The starting design was a 67-residue, three-helix minibinder against molybdenum cofactor guanylyltransferase from Alphaproteobacteria.

Target sequence: MKTLGAMLAGGQSRRFGSDKAVAMLDGQTLLNHALAALRPHCDAVVIVGREGGIADWPRPDMGPLGAVAGALRHAAANGFGQVLTAPVDCVRLPADLRARLEPASAFLNSQPVVGLWSVAALDTLQAMLTGEDDHAVRAFARRVGARGVAVDFALTNINSAEDLARLAGDPG

Starting binder: MKFTPLEKLMILIIIYYDALDKGVSEETYEAMLRVFDSLLKSNLSPQTRRNAEELRKKFKEFWKESQ

Structure prediction before any mutation:
């Protein structure tokens, strides 16, 4: 099935590249790394929530589901059957990500914004975003019957001094 | 878990922007400097080395200004 990759680069992710002193080096490098990780799983890739890319729907600042909705609308209009979403700050994706998430709709339990969403879910998502519903990704996943997938590969934050000490000792 | 030099740089970029928003403890600051030092001792492409050096400089400036 023809799959659109959607790099979720809006919301709090807009902070990446905001320091102009490092923006050309940092923001572009992070985005390019994330795109390189996502592209092998997809027939095409778009960026959502940044200038020159796909807009969130129905408006900015709806949380991650606004970006997912923008991507699903683009996919439906352009002959894609499903959308694979990932955030721009995802340092590593499993090499078998697409195989683990097929059939759509499915998401990673540890990071639900990493998911494979059928365009058939679009009507439900649009109703949620225009109604009084919870805009959390897990609420959307439940509403459309999406399968939660567990992976051993850690996508977790590395931000404690203990985690950083292990990282410093890692020979690479 | 084993990370490549580029992945280490990506992690440092993410933490830098989080620090700009939320601050960073002295313990975490010093731990980040050790990651930079480890990274800069590794075999890096010229572009990755330049990026790591520039980010390290900015992080030190940020820390100094926040004292």
């Amino acid at each position: 099935m023809k799959t659109l990759g959607a790099m979720l680069a809006g919301g709090q992710s807009r902070r990446f590249g905001s320091d102009k002193a490092v923006a050309m080096l940092d923001g572009q490098t992070l985005l390019n790394h994330a795109l390189a990780a996502l592209r092998p799983h997809c027939d095409a890739v778009v960026i959502v929530g940044r200038e020159g890319g796909i807009a969130d729907w129905p408006r900015p600042d709806m949380g991650p589901l606004g970006a997912v909705a923008g991507a699903l609308r683009h996919a439906a209009a352009n002959g894609f059957g499903q959308v694979l979403t990932a955030p721009v700050d995802c340092v590593r994706l499993p090499a078998d990500l697409r195989a683990r998430l097929e059939p759509a709709s499915a998401f990673l339990n540890s990071q639900p914004v990493v998911g494979l969403w059928s365009v058939a879910a679009l009507d439900t998502l649009q109703a949620m975003l225009t109604g009084e519903d919870d805009h959390a990704v897990r609420a959307f996943a439940r509403r459309v019957g999406a399968r939660g997938v567990a992976v051993d590969f850690a996508l977790t934050n590395i931000n404690s001094a203990e985690d950083l000490a292990r990282l410093a000792g890692d020979p690479g | 878990m084993k990370f490549t030099p580029l992945e280490k740089l990506m992690i440092l970029i993410i933490i830098y922007y989080d620090a700009l928003d939320k601050g960073v403890s002295e313990e975490t600051y010093e731990a980040m400097l050790r990651v930079f030092d480890s990274l800069l001792k590794s075999n890096l492409s010229p572009q990755t080395r330049r990026n790591a050096e520039e980010l390290r400089k900015k992080f030190k400036e940020f820390w100094k200004e926040s004292q």

The binder's first helix lay across target Leu30, Val91 and Ile158, with salt bridges to Arg92 and Arg15. Its second helix rested on target Ala161, Leu164, Leu167 and Ala168, and its third reached Leu25. All structures and binding effects here were computed, not measured. Swapped residues are always the binder's, and the residues they touch are the target's.

## Mutant 1

Methionine 1, which lay against target Phe153, was changed to serine. Predicted binding was much stronger, and this became the running best. Ser1 hydrogen-bonded to Asp170 and the Gly172 backbone, so a small polar residue probably helped secure the target's tail.

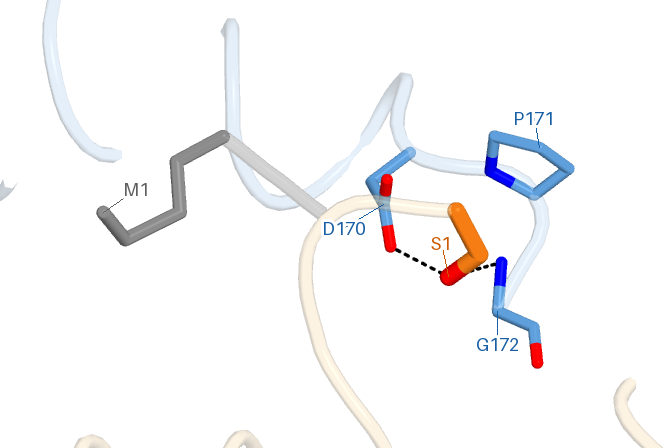
Methionine 1 to serine near target Asp170 and Gly172, with the old binder overlaid on the new pose (old side chain gray, new orange, target blue). The close-ups each come from a single predicted structure, whose polar contacts are dashed; the text goes by what most predictions agree on, which may be fewer bonds.

## Mutant 2

Isoleucine 13 to phenylalanine replaced a contact with target Leu25 and Leu30. The mutant ranked lower and was dropped. The ring kept Leu25 but lost Leu30, suggesting a poorer fit in these surroundings.

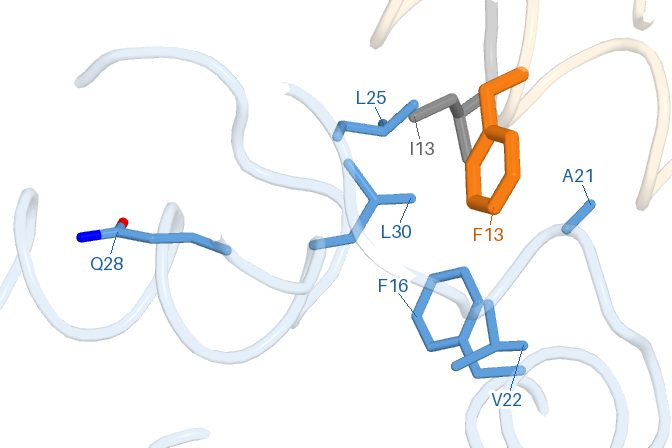
Isoleucine 13 to phenylalanine, with target Leu25 and Leu30.

## Mutant 3

Asparagine 51, hydrogen-bonded to target Gln28 and the Leu25 backbone, became valine. The swap was predicted to be very harmful. Valine still touched Leu25 but cannot make those side-chain bonds, which likely mattered to this loop.

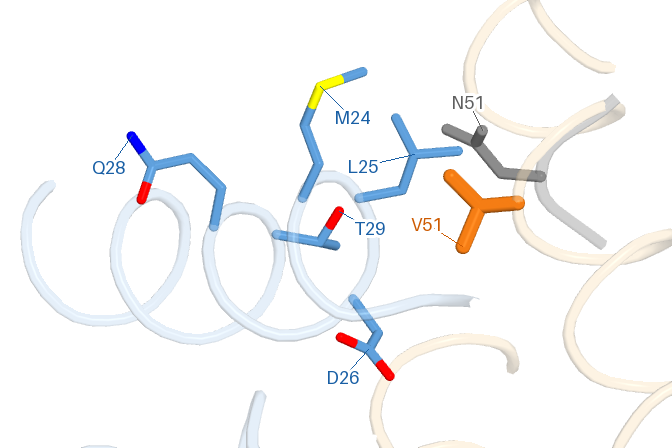
Asparagine 51 to valine, with target Leu25 and Gln28.

## Mutant 4

Leucine 6 to serine altered the residue resting on target His33. It underperformed in silico. Serine hydrogen-bonded to His33, apparently too little compensation as binder Ile13 lost Leu25 and Leu30.

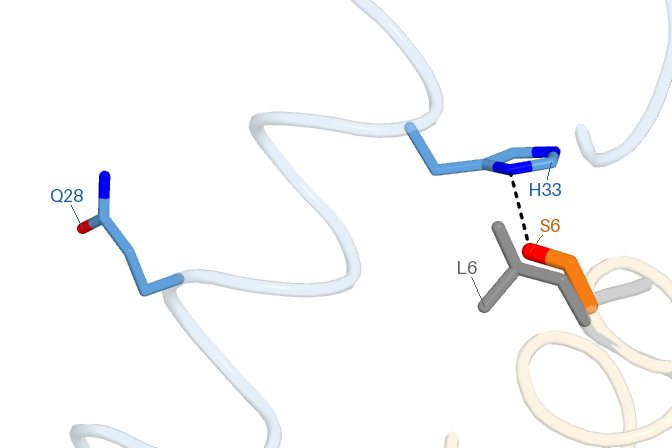
Leucine 6 to serine, with target Gln28 and His33.

## Mutant 5

Lysine 2, whose backbone bonded to target Arg92 and Asp170, became alanine. The swap was predicted to be harmless but was not kept. Both bonds survived, suggesting the side chain was dispensable.

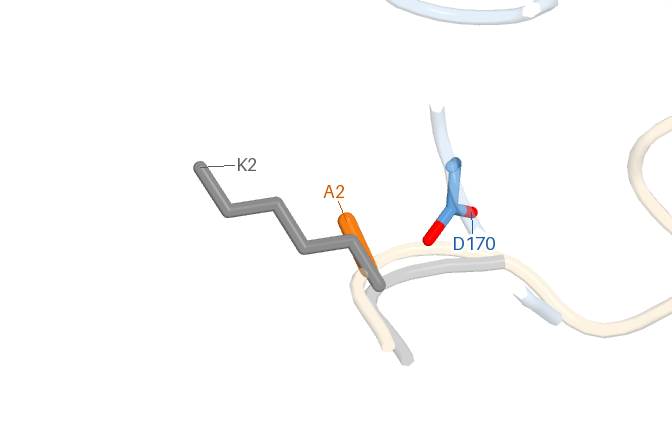
Lysine 2 to alanine, with target Asp170.

## Mutant 6

Leucine 6, beside target His33, was next changed to phenylalanine. Predicted binding was much weaker. The ring still met His33, but binder Met10 lost Gln28 and Ile13 lost Leu30, perhaps because the bulk shifted this version of the helix.

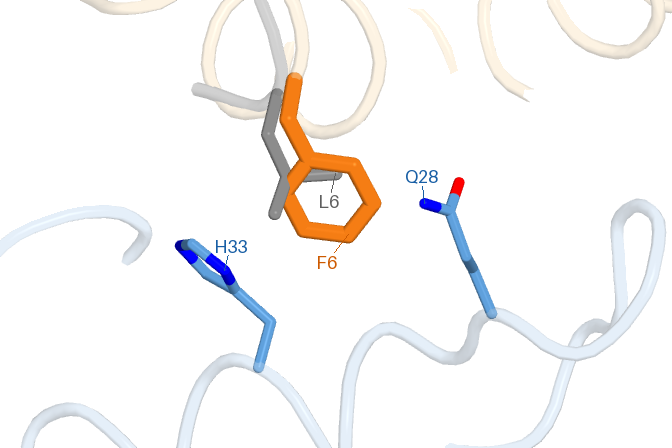
Leucine 6 to phenylalanine, with target Gln28 and His33.

## Mutant 7

This mutant combined proline 5 to valine, leucine 9 to threonine and tyrosine 17 to lysine. The first two had grazed target Gly172 and Gln28, while the tyrosine lay along the Arg15 to Val22 stretch. It ranked far lower, with no reliable placement on the target. Losing the tyrosine's broad contact was a plausible but unisolated cause.

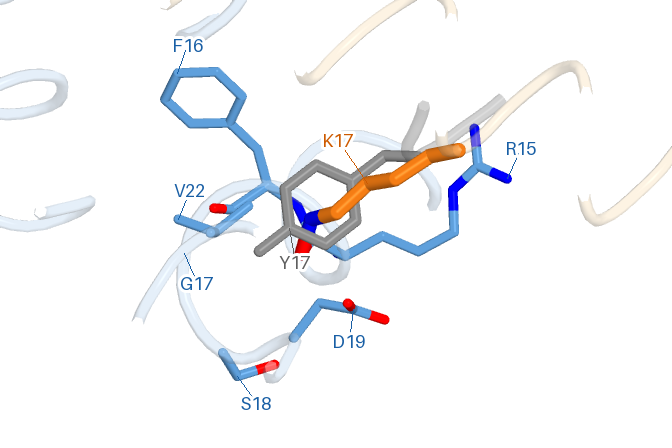
Tyrosine 17 to lysine, with target Arg15, Phe16 and Val22.

## Mutant 8

Isoleucine 11 to valine came with asparagine 51 to glutamate. The isoleucine had touched target Val91, Ile158 and Leu167, and the asparagine Leu25 and Gln28. The pair outperformed the running best in silico and replaced it. Val11 kept all three partners, while Glu51 hydrogen-bonded to the Asp26 and Gly27 backbones. A carboxylate suits backbone amides, though either swap could have supplied the gain.

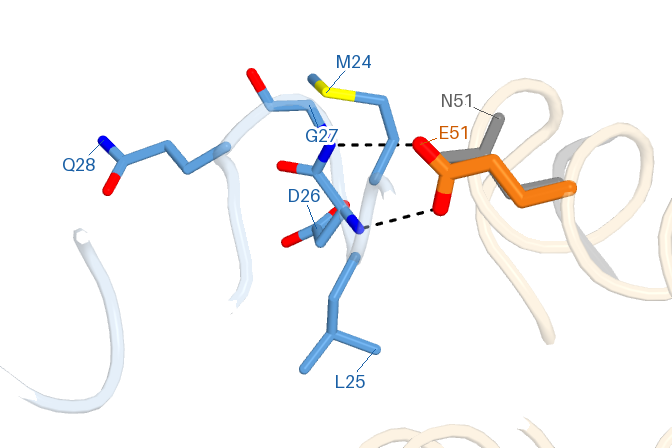
Asparagine 51 to glutamate, with target Leu25, Asp26 and Gly27.

## Mutant 9

Serine 38, bonded to the target's Ala168 backbone, became asparagine. The ranking hardly moved, so serine stayed. An added bond to the Asp170 backbone brought no evident benefit.

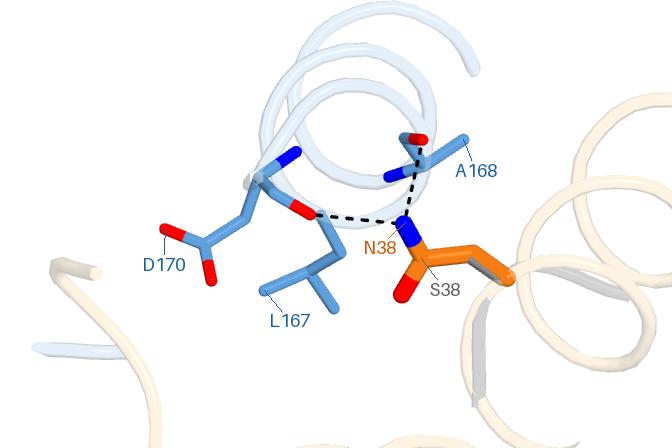
Serine 38 to asparagine, with target Ala168 and Asp170.

## Mutant 10

The swaps were phenylalanine 3 to leucine, leucine 9 to aspartate and aspartate 18 to tyrosine. Phe3 had touched target Phe153, Leu155, Leu167 and Asp170, Leu9 had met Leu25, and Asp18 had paired with Lys20. Together they were predicted to be very harmful, and no dependable complex emerged. A lost ring, a charge beside Leu25 or a broken salt bridge could each have contributed.

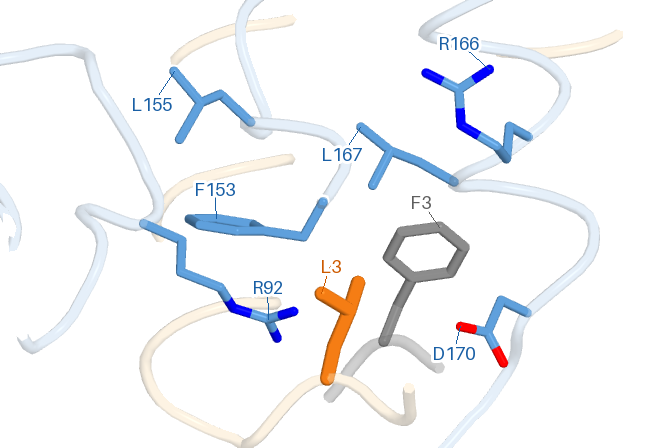
Phenylalanine 3 to leucine, with target Phe153, Leu155 and Leu167.

## Mutant 11

Isoleucine 15 to phenylalanine changed a contact with target Leu164, and leucine 20 to valine one that skimmed Arg15, Gly17 and Ser18. Predicted binding was essentially unchanged, and neither was kept. Phe15 added Ile158 and Asn159 while Val20 made no lasting contact, so the effects were possibly small or offsetting.

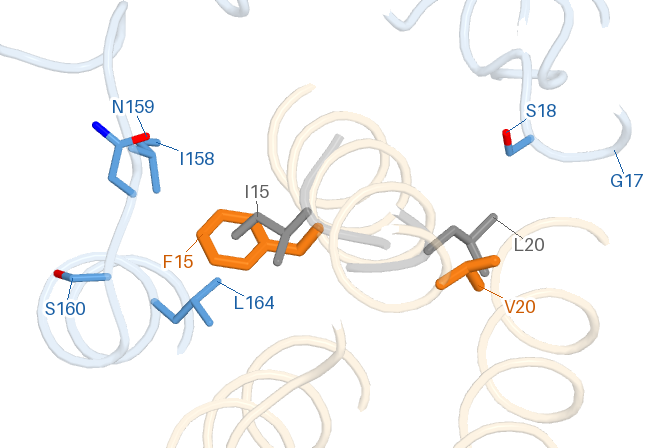
Isoleucine 15 to phenylalanine and leucine 20 to valine, with target Ser18, Ile158 and Leu164.

## Mutant 12

Leucine 6 to phenylalanine and isoleucine 13 to phenylalanine returned, joined by threonine 28 to isoleucine. Both Leu6 and Ile13 had touched target Leu25, Leu6 also Asp26, and Thr28 had brushed Ala161 and Leu164. The mutant ranked higher and became the running best.

Phe6 spanned Leu25, Asp26 and His33, Phe13 covered Ala23 through Leu25, and Ile28 settled against Ser160, Ala161 and Leu164. Each ring had ranked lower alone, before Val11 and Glu51 arrived. That new background, cooperation between the rings or the added hydrophobic contact of Ile28 might explain the reversal.

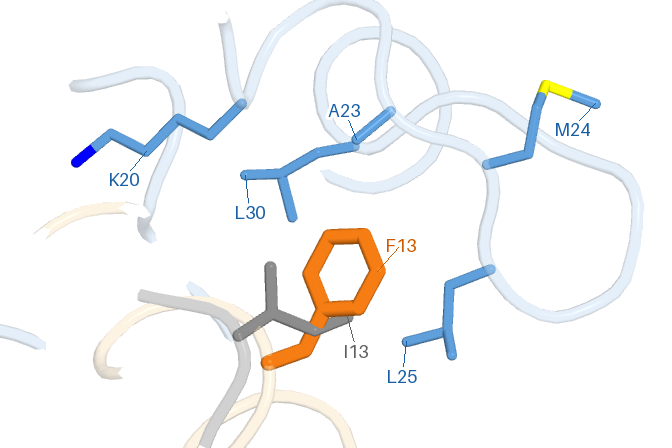
Isoleucine 13 to phenylalanine, with target Ala23, Met24 and Leu25.

## Mutant 13

Lysine 8 to arginine was paired with isoleucine 14 to glutamine. Lys8 had touched target Leu167 and formed a salt bridge with Asp170, while Ile14 lay on Leu30 and Asp89. Predicted binding fell sharply. Arg8 lost the salt bridge and Gln14 put a polar amide against Leu30, both plausible costs.

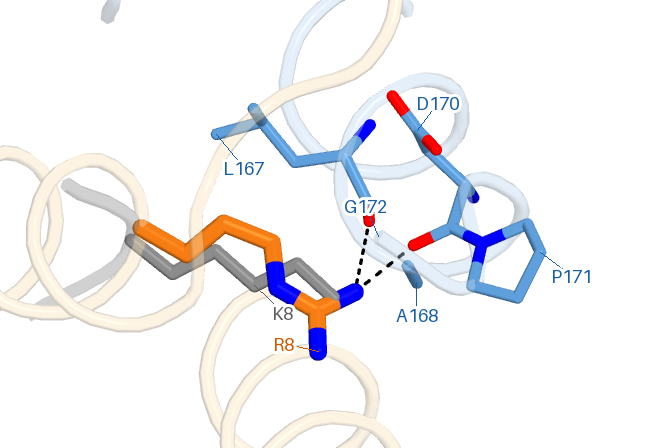
Lysine 8 to arginine, with target Leu167 and Asp170.

## Mutant 14

Phenylalanine 3 to glycine and tyrosine 17 to glutamine removed rings from target Leu155, Leu167 and Asp170, and from Ser18, Lys20 and Ala23, respectively. The mutant underperformed badly in silico. Gly3 made only glancing contacts and Gln17 lost Ser18, so reduced packing at either site was the likely cause.

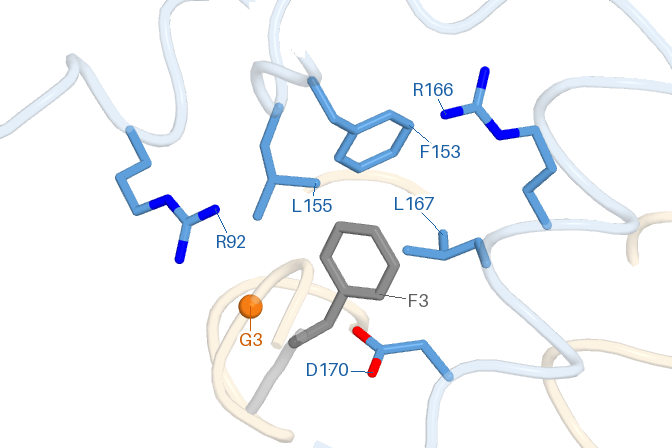
Phenylalanine 3 to glycine, with target Leu155, Leu167 and Asp170.

## Mutant 15

Lysine 8 to arginine was tried with glutamate 51 to arginine. Lys8 had held target Asp170 and Leu167, and Glu51 the Asp26 backbone. This pair ranked far lower. Arg8 lost both the salt bridge and Leu167, and Arg51 merely grazed Met24, apparently loosening two anchors.

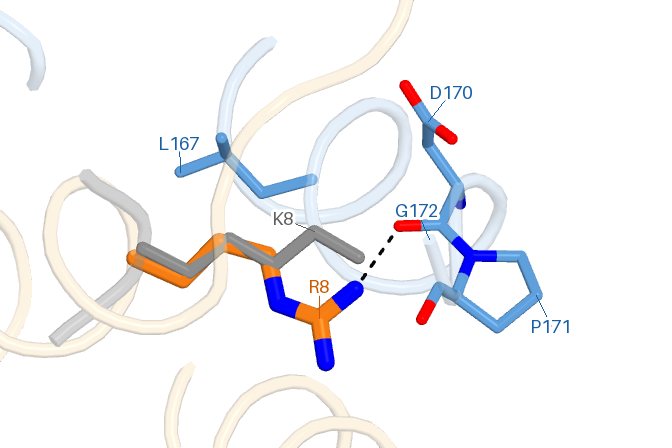
Lysine 8 to arginine, with target Leu167, Asp170 and Pro171.

## Mutant 16

Glutamate 7 to leucine, leucine 9 to glutamine and alanine 31 to proline came together. Glu7 had formed a salt bridge with target Arg92, Leu9 had touched Leu25, and Ala31 had faced Ala161 and Leu164. Predicted binding was much weaker, and the binder found no credible position. Proline may have disrupted the second helix, though the lost charge or hydrophobic contact could also have mattered.

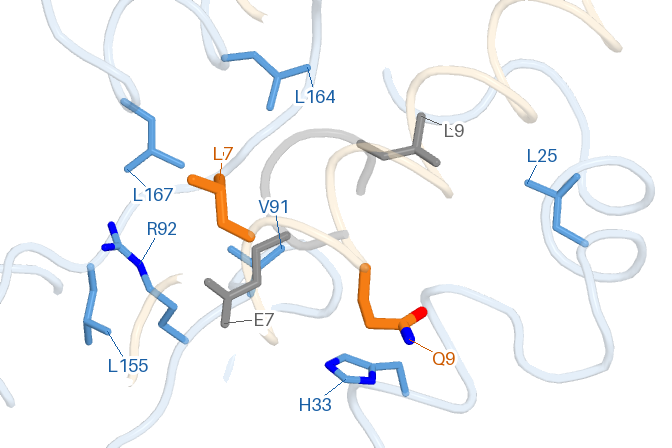
Glutamate 7 to leucine and leucine 9 to glutamine, with target Arg92 and Leu25.

## Mutant 17

Phenylalanine 3 to tyrosine changed the ring on target Leu155, Leu167 and Asp170, and aspartate 21 to glutamine a residue just reaching Ser13. The pair was predicted to be harmless but was not adopted. Tyr3 kept that packing, suggesting either ring fitted, and Gln21 bonded to the Ser13 and Ser18 backbones without a net gain.

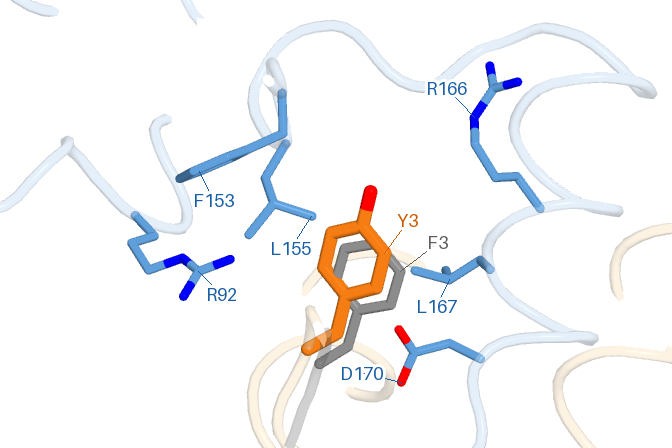
Phenylalanine 3 to tyrosine, with target Leu155, Leu167 and Asp170.

## Mutant 18

Glutamate 51 to arginine was tested alone, replacing a residue bonded to the target's Asp26 backbone but near its like-charged side chain. It ranked lower. Arg51 made only faint contact, suggesting the backbone bond mattered more than matching charges. The larger drop in mutant 15 implied that Arg8 carried its own cost.

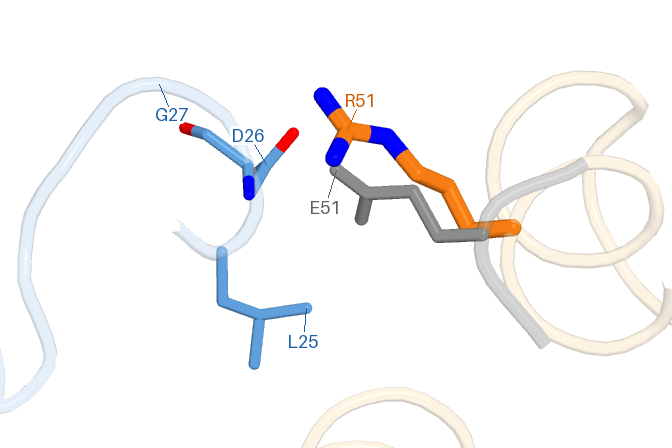
Glutamate 51 to arginine, with target Leu25 and Asp26.

## Mutant 19

Serine 1 to methionine and valine 11 to isoleucine restored two starting residues. Ser1 had bonded to target Asp170 and Gly172, and Val11 had touched Ile158 and Leu167. The reversion underperformed in silico. Ile11 added Val91, but Met1 lost both hydrogen bonds, a likely cost given mutant 1.

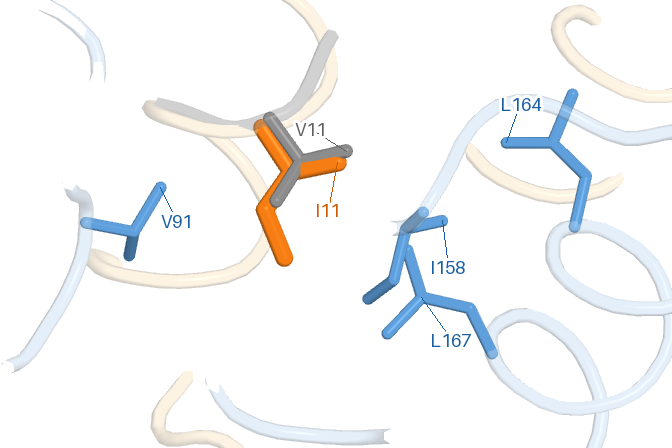
Valine 11 to isoleucine, with target Val91, Ile158 and Leu167.

## The final design

Mutant 12 was the overall best, carrying Ser1, Phe6, Val11, Phe13, Ile28 and Glu51. It ranked far above the start, with a confidently predicted interface.

Final binder: SKFTPFEKLMVLFIIYYDALDKGVSEEIYEAMLRVFDSLLKSNLSPQTRREAEELRKKFKEFWKESQ

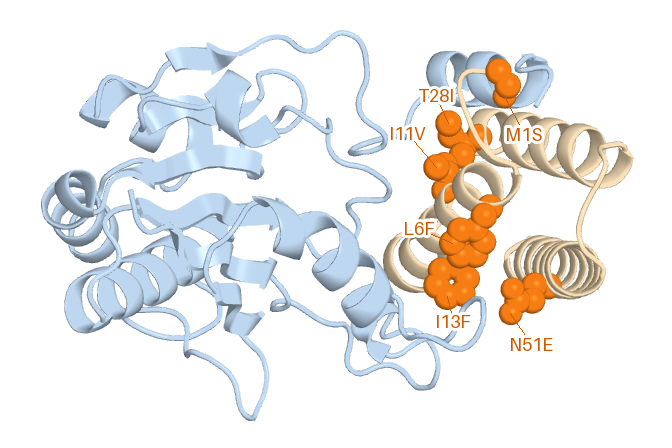
The final complex, with the target pale blue, the binder pale orange and changed side chains as orange spheres.

## What this target wants

The predictions favored a hydrophobic face with polar anchors around it. Binder positions 6, 9, 10 and 13 covered target Leu25, positions 11 and 14 met Ile158 and Leu30, and 28, 31, 32 and 35 lined Leu164. Phenylalanines at 6 and 13 were favored only together, alongside Val11, Ile28 and Glu51. Rings at 3 and 17 appeared worth keeping, though they were only replaced in combinations.

The best-supported anchors were serine 1 and lysine 8 at target Asp170, and a hydrogen-bond acceptor at 51 for the backbone around Asp26. Binder Glu7 and Asp18 also paired with target Arg92 and Lys20. The predictions argued against valine or arginine at 51, serine at 6 and arginine at 8, and less directly against polar residues at 9 or 14 and proline within the second helix.